Reshaping a minibinder against a cyclic nucleotide-binding domain

The surface this binder covers runs along the target's C-terminal helical region and onto a neighbouring patch of aromatic and acidic residues. The target is a cyclic nucleotide-binding domain-containing protein from an Acidobacteriota bacterium, and the binder is a 78-residue design that lays two helices against it.

Target sequence: MLTIVEKVLLLQNIELFSLITSEQLSFLAAIAEEIEVAPSHILYRENDVPDGLYVVISGAVAMRRGDHQIDRVGPNGSFGVWALFDDEPRLTTAETLEPSRLLFVQRDEFYEVLSDHVDIVSGLFKQLVGRLRRLATVAETTP

Starting binder: QMSKEERRKMLKKLLEEIKDLKEEVKDLIEDLEEQIENDDDEDDEDESEKREIIEELKELARILDGMIKFLRRVLARR

Structure prediction before any mutation:
């Protein structure tokens, strides 16, 4: 079972969360659920209603569209970050490739944390401003 | 410690800033799409790079939409 500090370190790797403090991340870590999953388990399917994001502690997850694998997520990787904000159906099926341990942050609980700690929203926004500025710079330097 | 009214004013300001950023994202997407459409001399690698940037901008727009929806819900509560 992961400690809060270990969960913070995993969540810290998500770029969207890179400008919020360790204290702020600890509130997200407190709601993060650790799950153990057998190989070949379907976490969600294409067209499912999005319900949260996942971080891989150990193991591996395939991202598929139909029977075509389009990505593979290993330890310290995350997927489904958009599920926290996006109401659009899942674009892929997520299936474990081997015995896996995952960290799951449920969308509804994420929003409760934000409601209690609205300063987190400012940190997320600051990251997004930086992201736009970097993308705009790349666009300007592309011939 | 901030009063409820001060918090609401701050959140309304943040909401407007997020909407403004979304407009900047939209404008950049449109500019890049226009560049792809109007430049016949552009090779496949240059066009591919611009399309990747457009996809990242579209992801950014979706996150901003989610934040807008969230802030509207918080601000709608009494």
């Amino acid at each position: 079972m992961l400690t809060i500090v270990e969960k913070v370190l995993l969540l810290q790797n998500i770029e969207l969360f890179s400008l919020i403090t360790s204290e702020q991340l600890s509130f997200l870590a407190a709601i993060a659920e650790e799950i153990e999953v057998a190989p070949s388990h379907i976490l969600y399917r294409e067209n499912d209603v999005p319900d949260g994001l996942y971080v891989v502690i150990s193991g591996a997850v395939a991202m598929r569209r139909g029977d075509h694998q389009i990505d593979r997520v290993g330890p310290n990787g995350s997927f489904g970050v958009w599920a926290l904000f996006d109401d659009e159906p899942r674009l892929t099926t997520a299936e474990t490739l081997e015995p896996s341990r995952l960290l799951f942050v449920q969308r509804d609980e994420f929003y409760e944390v934000l409601s209690d700690h609205v300063d987190i929203v400012s940190g997320l926004f600051k990251q997004l401003v930086g992201r736009l500025r970097r993308l705009a710079t790349v666009a300007e330097t592309t011939p | 410690q901030m009063s409820k009214e001060e918090r609401r004013k701050m959140l309304k300001k943040l909401l407007e800033e997020i909407k403004d950023l979304k407009e900047e994202v939209k404008d950049l997407i449109e500019d890049l799409e226009e560049q792809i459409e109007n430049d016949d001399d552009e090779d496949d690698e240059d066009e591919s790079e611009k399309r990747e940037i457009i996809e990242e901008l579209k992801e950014l727009a979706r996150i901003l939409d989610g934040m807008i929806k969230f802030l509207r819900r918080v601000l709608a509560r009494r």

All structures and binding outcomes here are computed predictions, not measurements. Each variant is made from, and compared with, the current lead, meaning the best design so far. Mutations are always in the binder, and every residue numbered 82 or higher belongs to the target.

1. Binder L21, in helix 1, sits among the target's F125, L128, V129 and L132. What does L21F do? Result: The predicted effect is negative. Phenylalanine reaches the same four residues, while E17 loses F125 and L64 gains it. The rigid ring probably fits this space less comfortably than leucine.

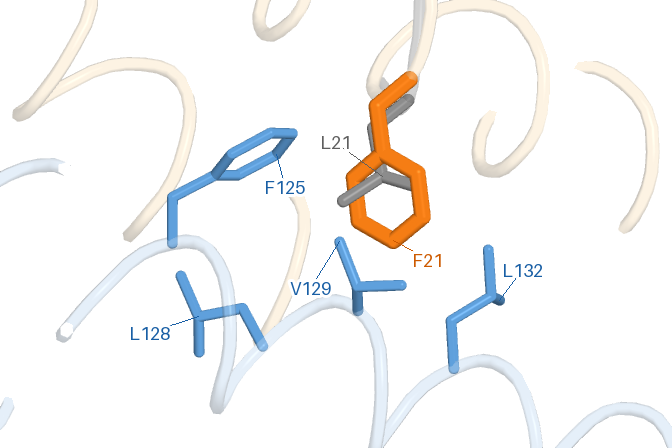
L21F, with the old side chain in gray, the new one in orange and target F125, L128, V129 and L132 in blue. The close-ups each come from a single predicted structure, whose polar contacts are dashed; some don't hold up in repeat predictions, and the text doesn't count them.

2. How does L21M fare, replacing the same leucine among the same four target residues? Result: Predicted binding is about the same, and the starting design remains the current lead. Methionine keeps all four contacts, suggesting that a flexible nonpolar chain can adapt where a ring cannot.

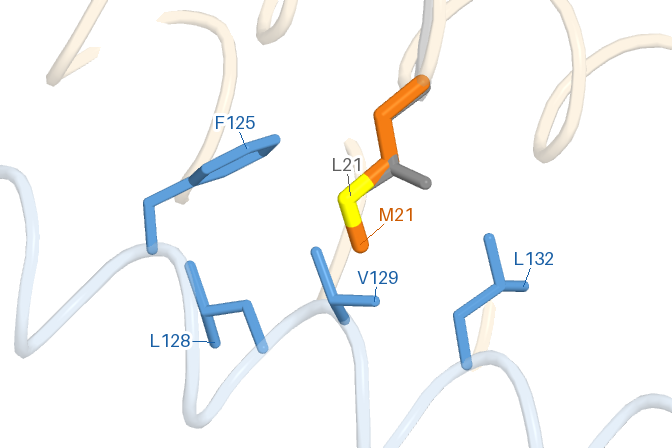
L21M among target F125, L128, V129 and L132.

3. Binder E49, in helix 2, only grazes the target's T142. What follows from E49I? Result: The mutation is predicted to boost binding, and this variant becomes the current lead. Isoleucine rests against T142 in the target's tail, probably offering the threonine's methyl group a better nonpolar partner than glutamate did.

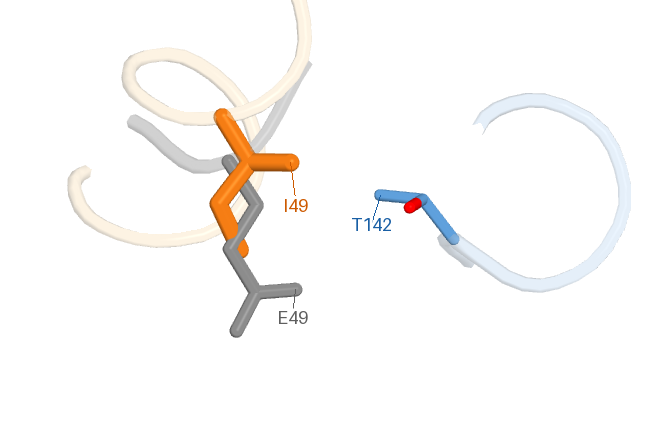
E49I beside target T142.

4. Binder F70, in helix 2, lies against target Y111, L114, S115 and V121. What happens when F70Y adds a hydroxyl? Result: The variant comes out behind in the prediction. Tyrosine keeps Y111 and L114 and hydrogen-bonds to the side chain and backbone of S115, but loses V121. The new bonds may not repay the altered packing and the cost of taking a hydroxyl out of water.

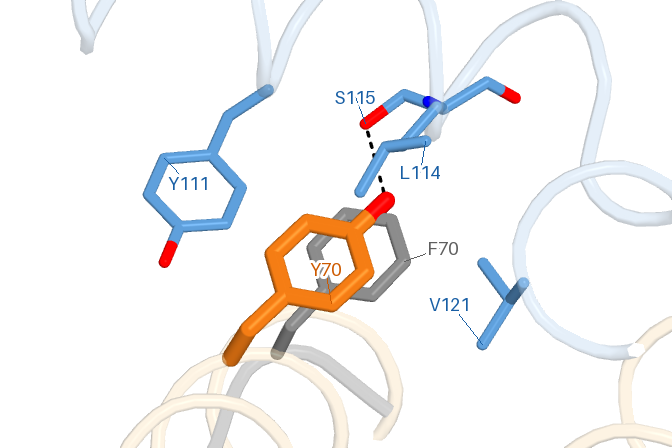
F70Y with target Y111, L114, S115 and V121.

5. Binder V25 meets target L132 from helix 1. How does V25P compare? Result: It is a poorer predicted binder. Proline still touches L132, as E24 now does too. The likely cost lies in the backbone, since proline lacks the amide hydrogen that a helix uses for bonding.

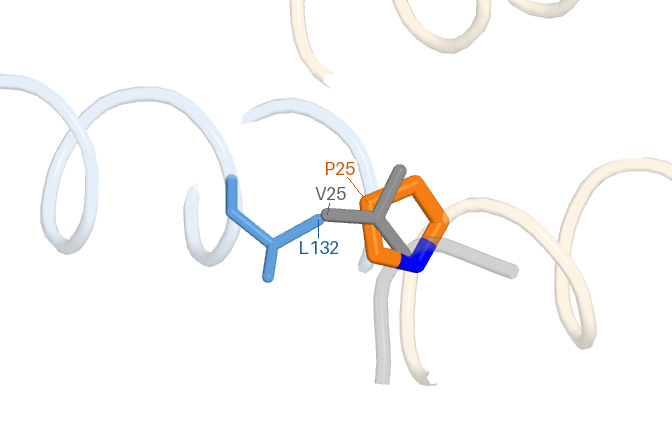
V25P next to target L132.

6. Returning to F70 and its contacts with target Y111, L114, S115 and V121, what is the effect of F70A? Result: This variant is expected to be a weaker binder. Alanine retains only Y111, and binder R73 now lies near the target's similarly charged R107. Losing the ring's broad packing surface is the simplest explanation.

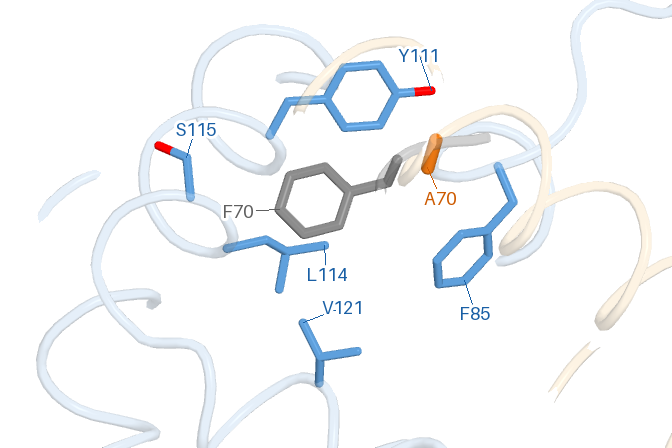
F70A with target F85, Y111, L114, S115 and V121.

7. Binder L28, in helix 1, rests on target A136. What comes of shortening it with L28V? Result: The predicted effect is strongly negative. Valine misses A136 and only brushes L132, while binder D46 and K50 lose their contacts with P143. Leucine's reach probably matters opposite so small a residue, and valine is also less suited to a helix.

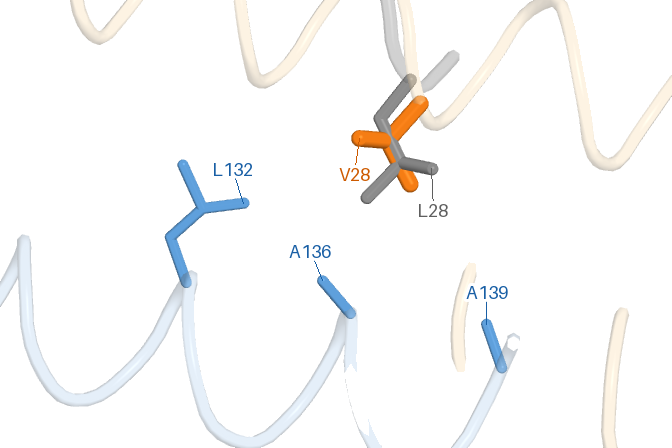
L28V near target L132, A136 and A139.

8. Binder E17, in helix 1, touches target F125, while I63, in helix 2, nestles against W82, F85 and L128. How does E17P/I63R fare? Result: It comes out far behind in the prediction. The binder cannot be placed reliably on the target, so no new contacts can be described. Proline may disrupt the helix and arginine may bring charge into a nonpolar patch, but their effects cannot be separated.

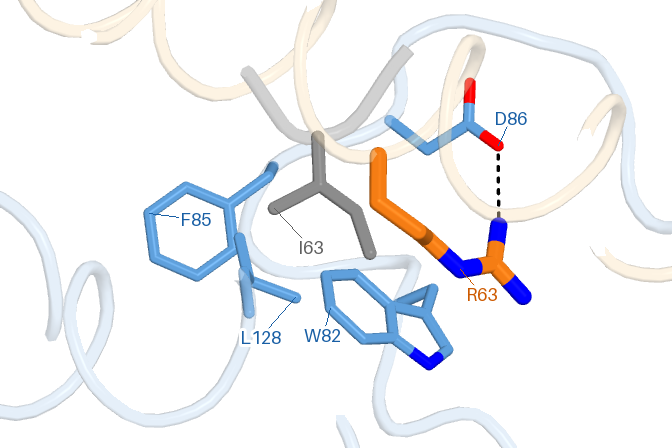
I63R with target W82, F85, D86 and L128.

9. What if V25K replaces the valine that contacts target L132? Result: The mutation is predicted to diminish binding sharply. Lysine still touches L132 and E24 joins it, so the contacts alone do not explain the drop. One possibility is that the charge is poorly accommodated beside a leucine.

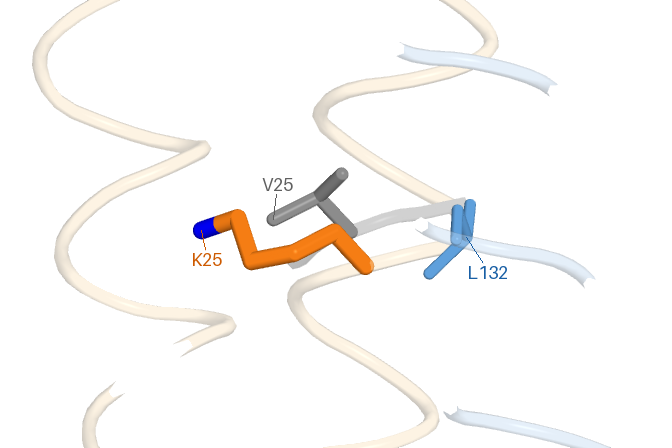
V25K beside target L132.

10. In helix 2, binder L57 contacts target L135, and I63 contacts W82, F85 and L128. What does L57F/I63D do? Result: The variant is a much poorer predicted binder. F57 adds L132, and D63 gives up F85 while gaining a hydrogen bond to W82 and a salt bridge with R131. Elsewhere, L28 loses A136. A partly buried carboxylate, crowding by the ring, or both may outweigh the new bonds.

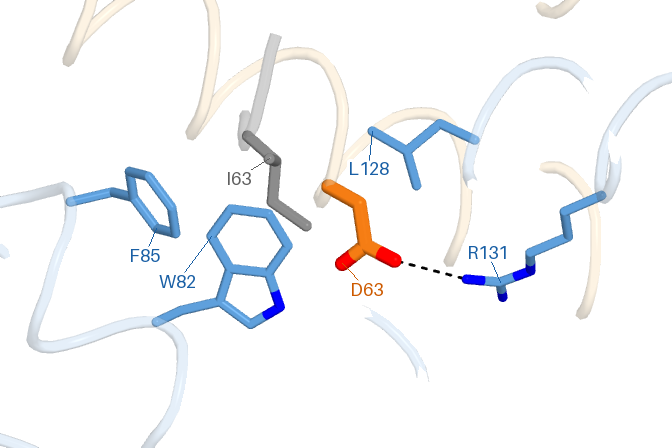
I63D with target W82, F85, L128 and R131.

11. Binder E59, in helix 2, lies against target W82 and hydrogen-bonds to it. What happens with E59Q? Result: The variant comes out ahead in the prediction and becomes the current lead, keeping E49I. Glutamine stays against W82 but hydrogen-bonds to R131 instead, and binder R62 gains a contact with E88. A neutral amide may suit a site near the acidic D86 and E88 better than another negative charge.

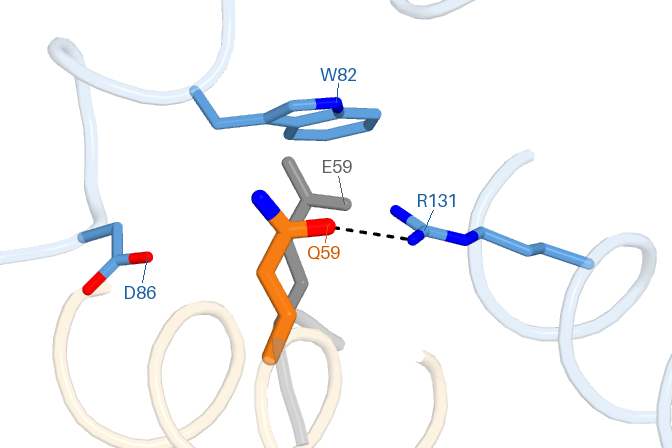
E59Q among target W82, D86 and R131.

12. With E17 on target F125 and I63 on W82, F85 and L128, what is the effect of trimming both through E17G/I63A? Result: The pair is predicted to diminish binding. Glycine hardly reaches F125, and alanine keeps W82 and F85 but loses L128. Reduced packing at either site could be responsible, as could glycine's tendency to loosen a helix.

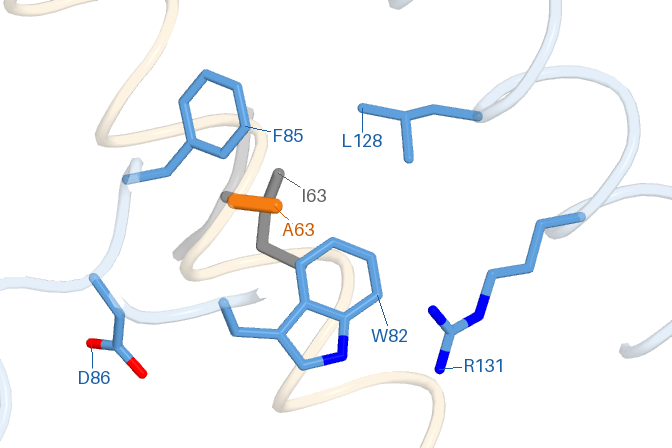
I63A with target W82, F85, D86, L128 and R131.

13. In helix 2, binder G66 and V74 make only glancing contact with target F85 and S115, respectively. How does G66A/V74L compare? Result: It is expected to be a stronger binder, and both mutations join the current lead. A66 now presses on F85 and L74 on S115. Elsewhere, E56 gains a salt bridge with R131 and Q59 a hydrogen bond to D86, though F70 loses V121 and M67 loses L124. Both mutations plausibly fill gaps and favor the helix, but neither can be credited alone.

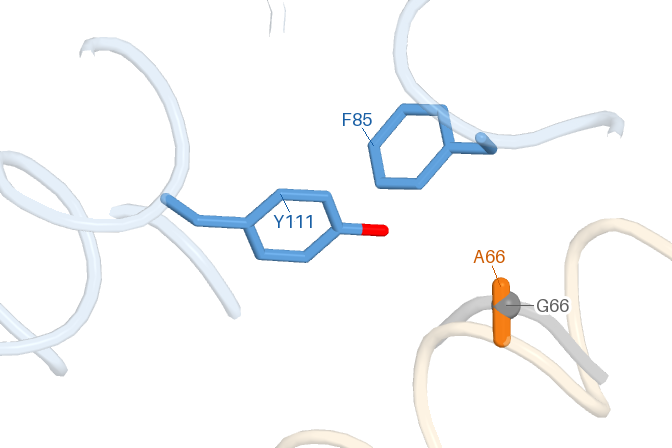
G66A near target F85 and Y111.

14. Binder D46, in helix 2, touches T142 and P143 at the target's tip. What does the longer side chain of D46E do? Result: The predicted effect is neutral, and the current lead stands. Glutamate keeps only a faint contact with T142, which suggests that packing from this position contributes little.

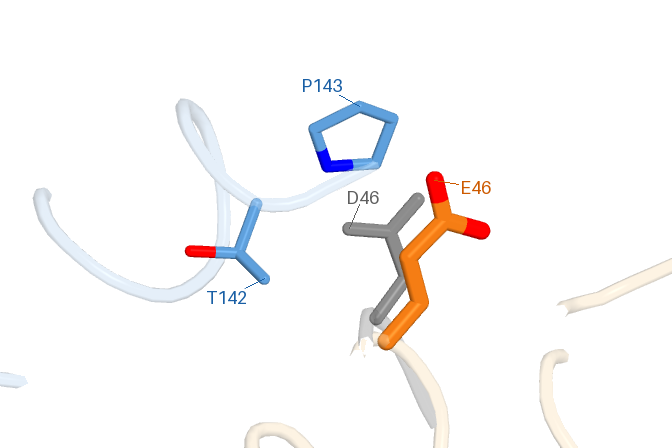
D46E beside target T142 and P143.

15. Binder Q1, at the N-terminus, has no lasting target contact, while I18, in helix 1, leans on F125. What follows from Q1S/I18N? Result: The variant comes out about level in the prediction and is not kept. Serine also lacks a steady partner, and asparagine still meets F125. Several other contacts shift, with gains and losses that may offset each other.

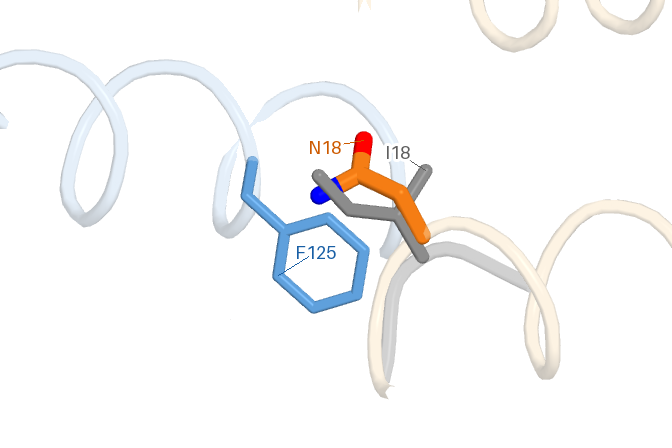
I18N next to target F125.

16. Binder R62, in helix 2, contacts the target's loop residues D86 and E88, forming a salt bridge with D86. How does R62N fare? Result: The predicted effect is negative. Asparagine scarcely reaches D86, and Q59 loses its hydrogen bond to that residue. The acidic loop probably favors arginine's length and positive charge.

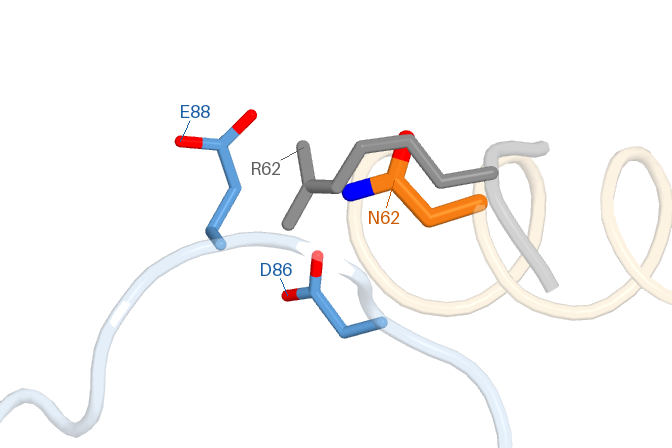
R62N with target D86 and E88.

17. Binder D31, in helix 1, has no steady partner on the target, while I53, in helix 2, sits against L135, V138 and A139. What does D31K/I53V do? Result: Predicted binding is essentially unchanged, and the current lead stays. K31 finds no lasting contact, and valine keeps L135 and V138 but loses A139. The remaining packing appears sufficient, at least in this pairing.

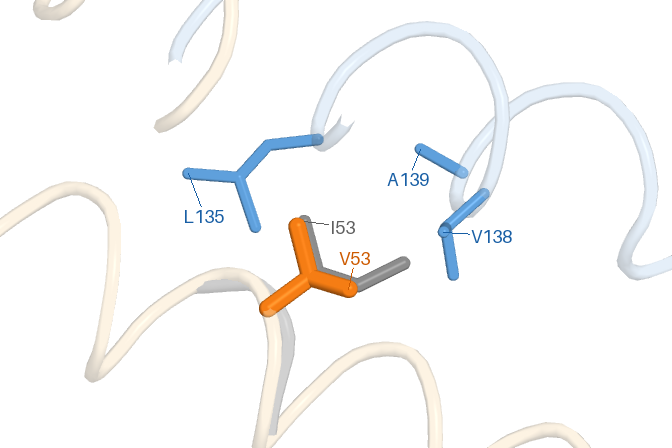
I53V among target L135, V138 and A139.

The best design overall is variant 13, which carries E49I/E59Q/G66A/V74L and is a far better predicted binder than the starting design.

Final binder: QMSKEERRKMLKKLLEEIKDLKEEVKDLIEDLEEQIENDDDEDDEDESIKREIIEELKQLARILDAMIKFLRRLLARR

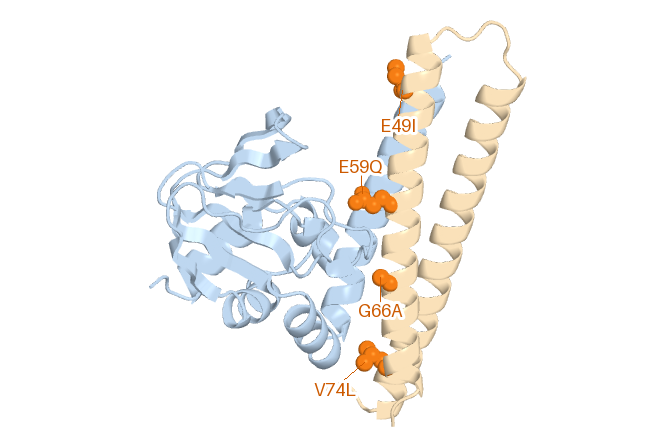
The final complex, with the target in pale blue, the binder in pale orange and the side chains changed by E49I/E59Q/G66A/V74L as orange spheres.

For this target, the predictions favor a long nonpolar face laid along the helical stretch from V118 to A139. Binder L14, L21, V25 and L28 line one side of that face, with I53, L57, L60 and M67 on the other. Among the residues tried, position 21 does best with leucine or methionine, 25 with valine and 28 with leucine. Position 70 favors phenylalanine against the target's Y111 and L114. Isoleucine appears to suit position 63, against W82 and F85, although it is only ever changed alongside another residue.

Around that core, the predictions favor added nonpolar contact from I49 and from A66 and L74 taken together. Near the target's acidic loop, they prefer a neutral amide at 59 and a long, positive side chain at 62. Positions 1, 18, 31, 46 and 53 seem tolerant of the changes tried. The predictions argue against proline in helix 1, charge at 25 and probably at 63, a ring at 21, a hydroxyl at 70, and shorter side chains at 28, 62 or 70. On this surface, a new hydrogen bond or salt bridge does not appear to make up for disturbed packing in the core.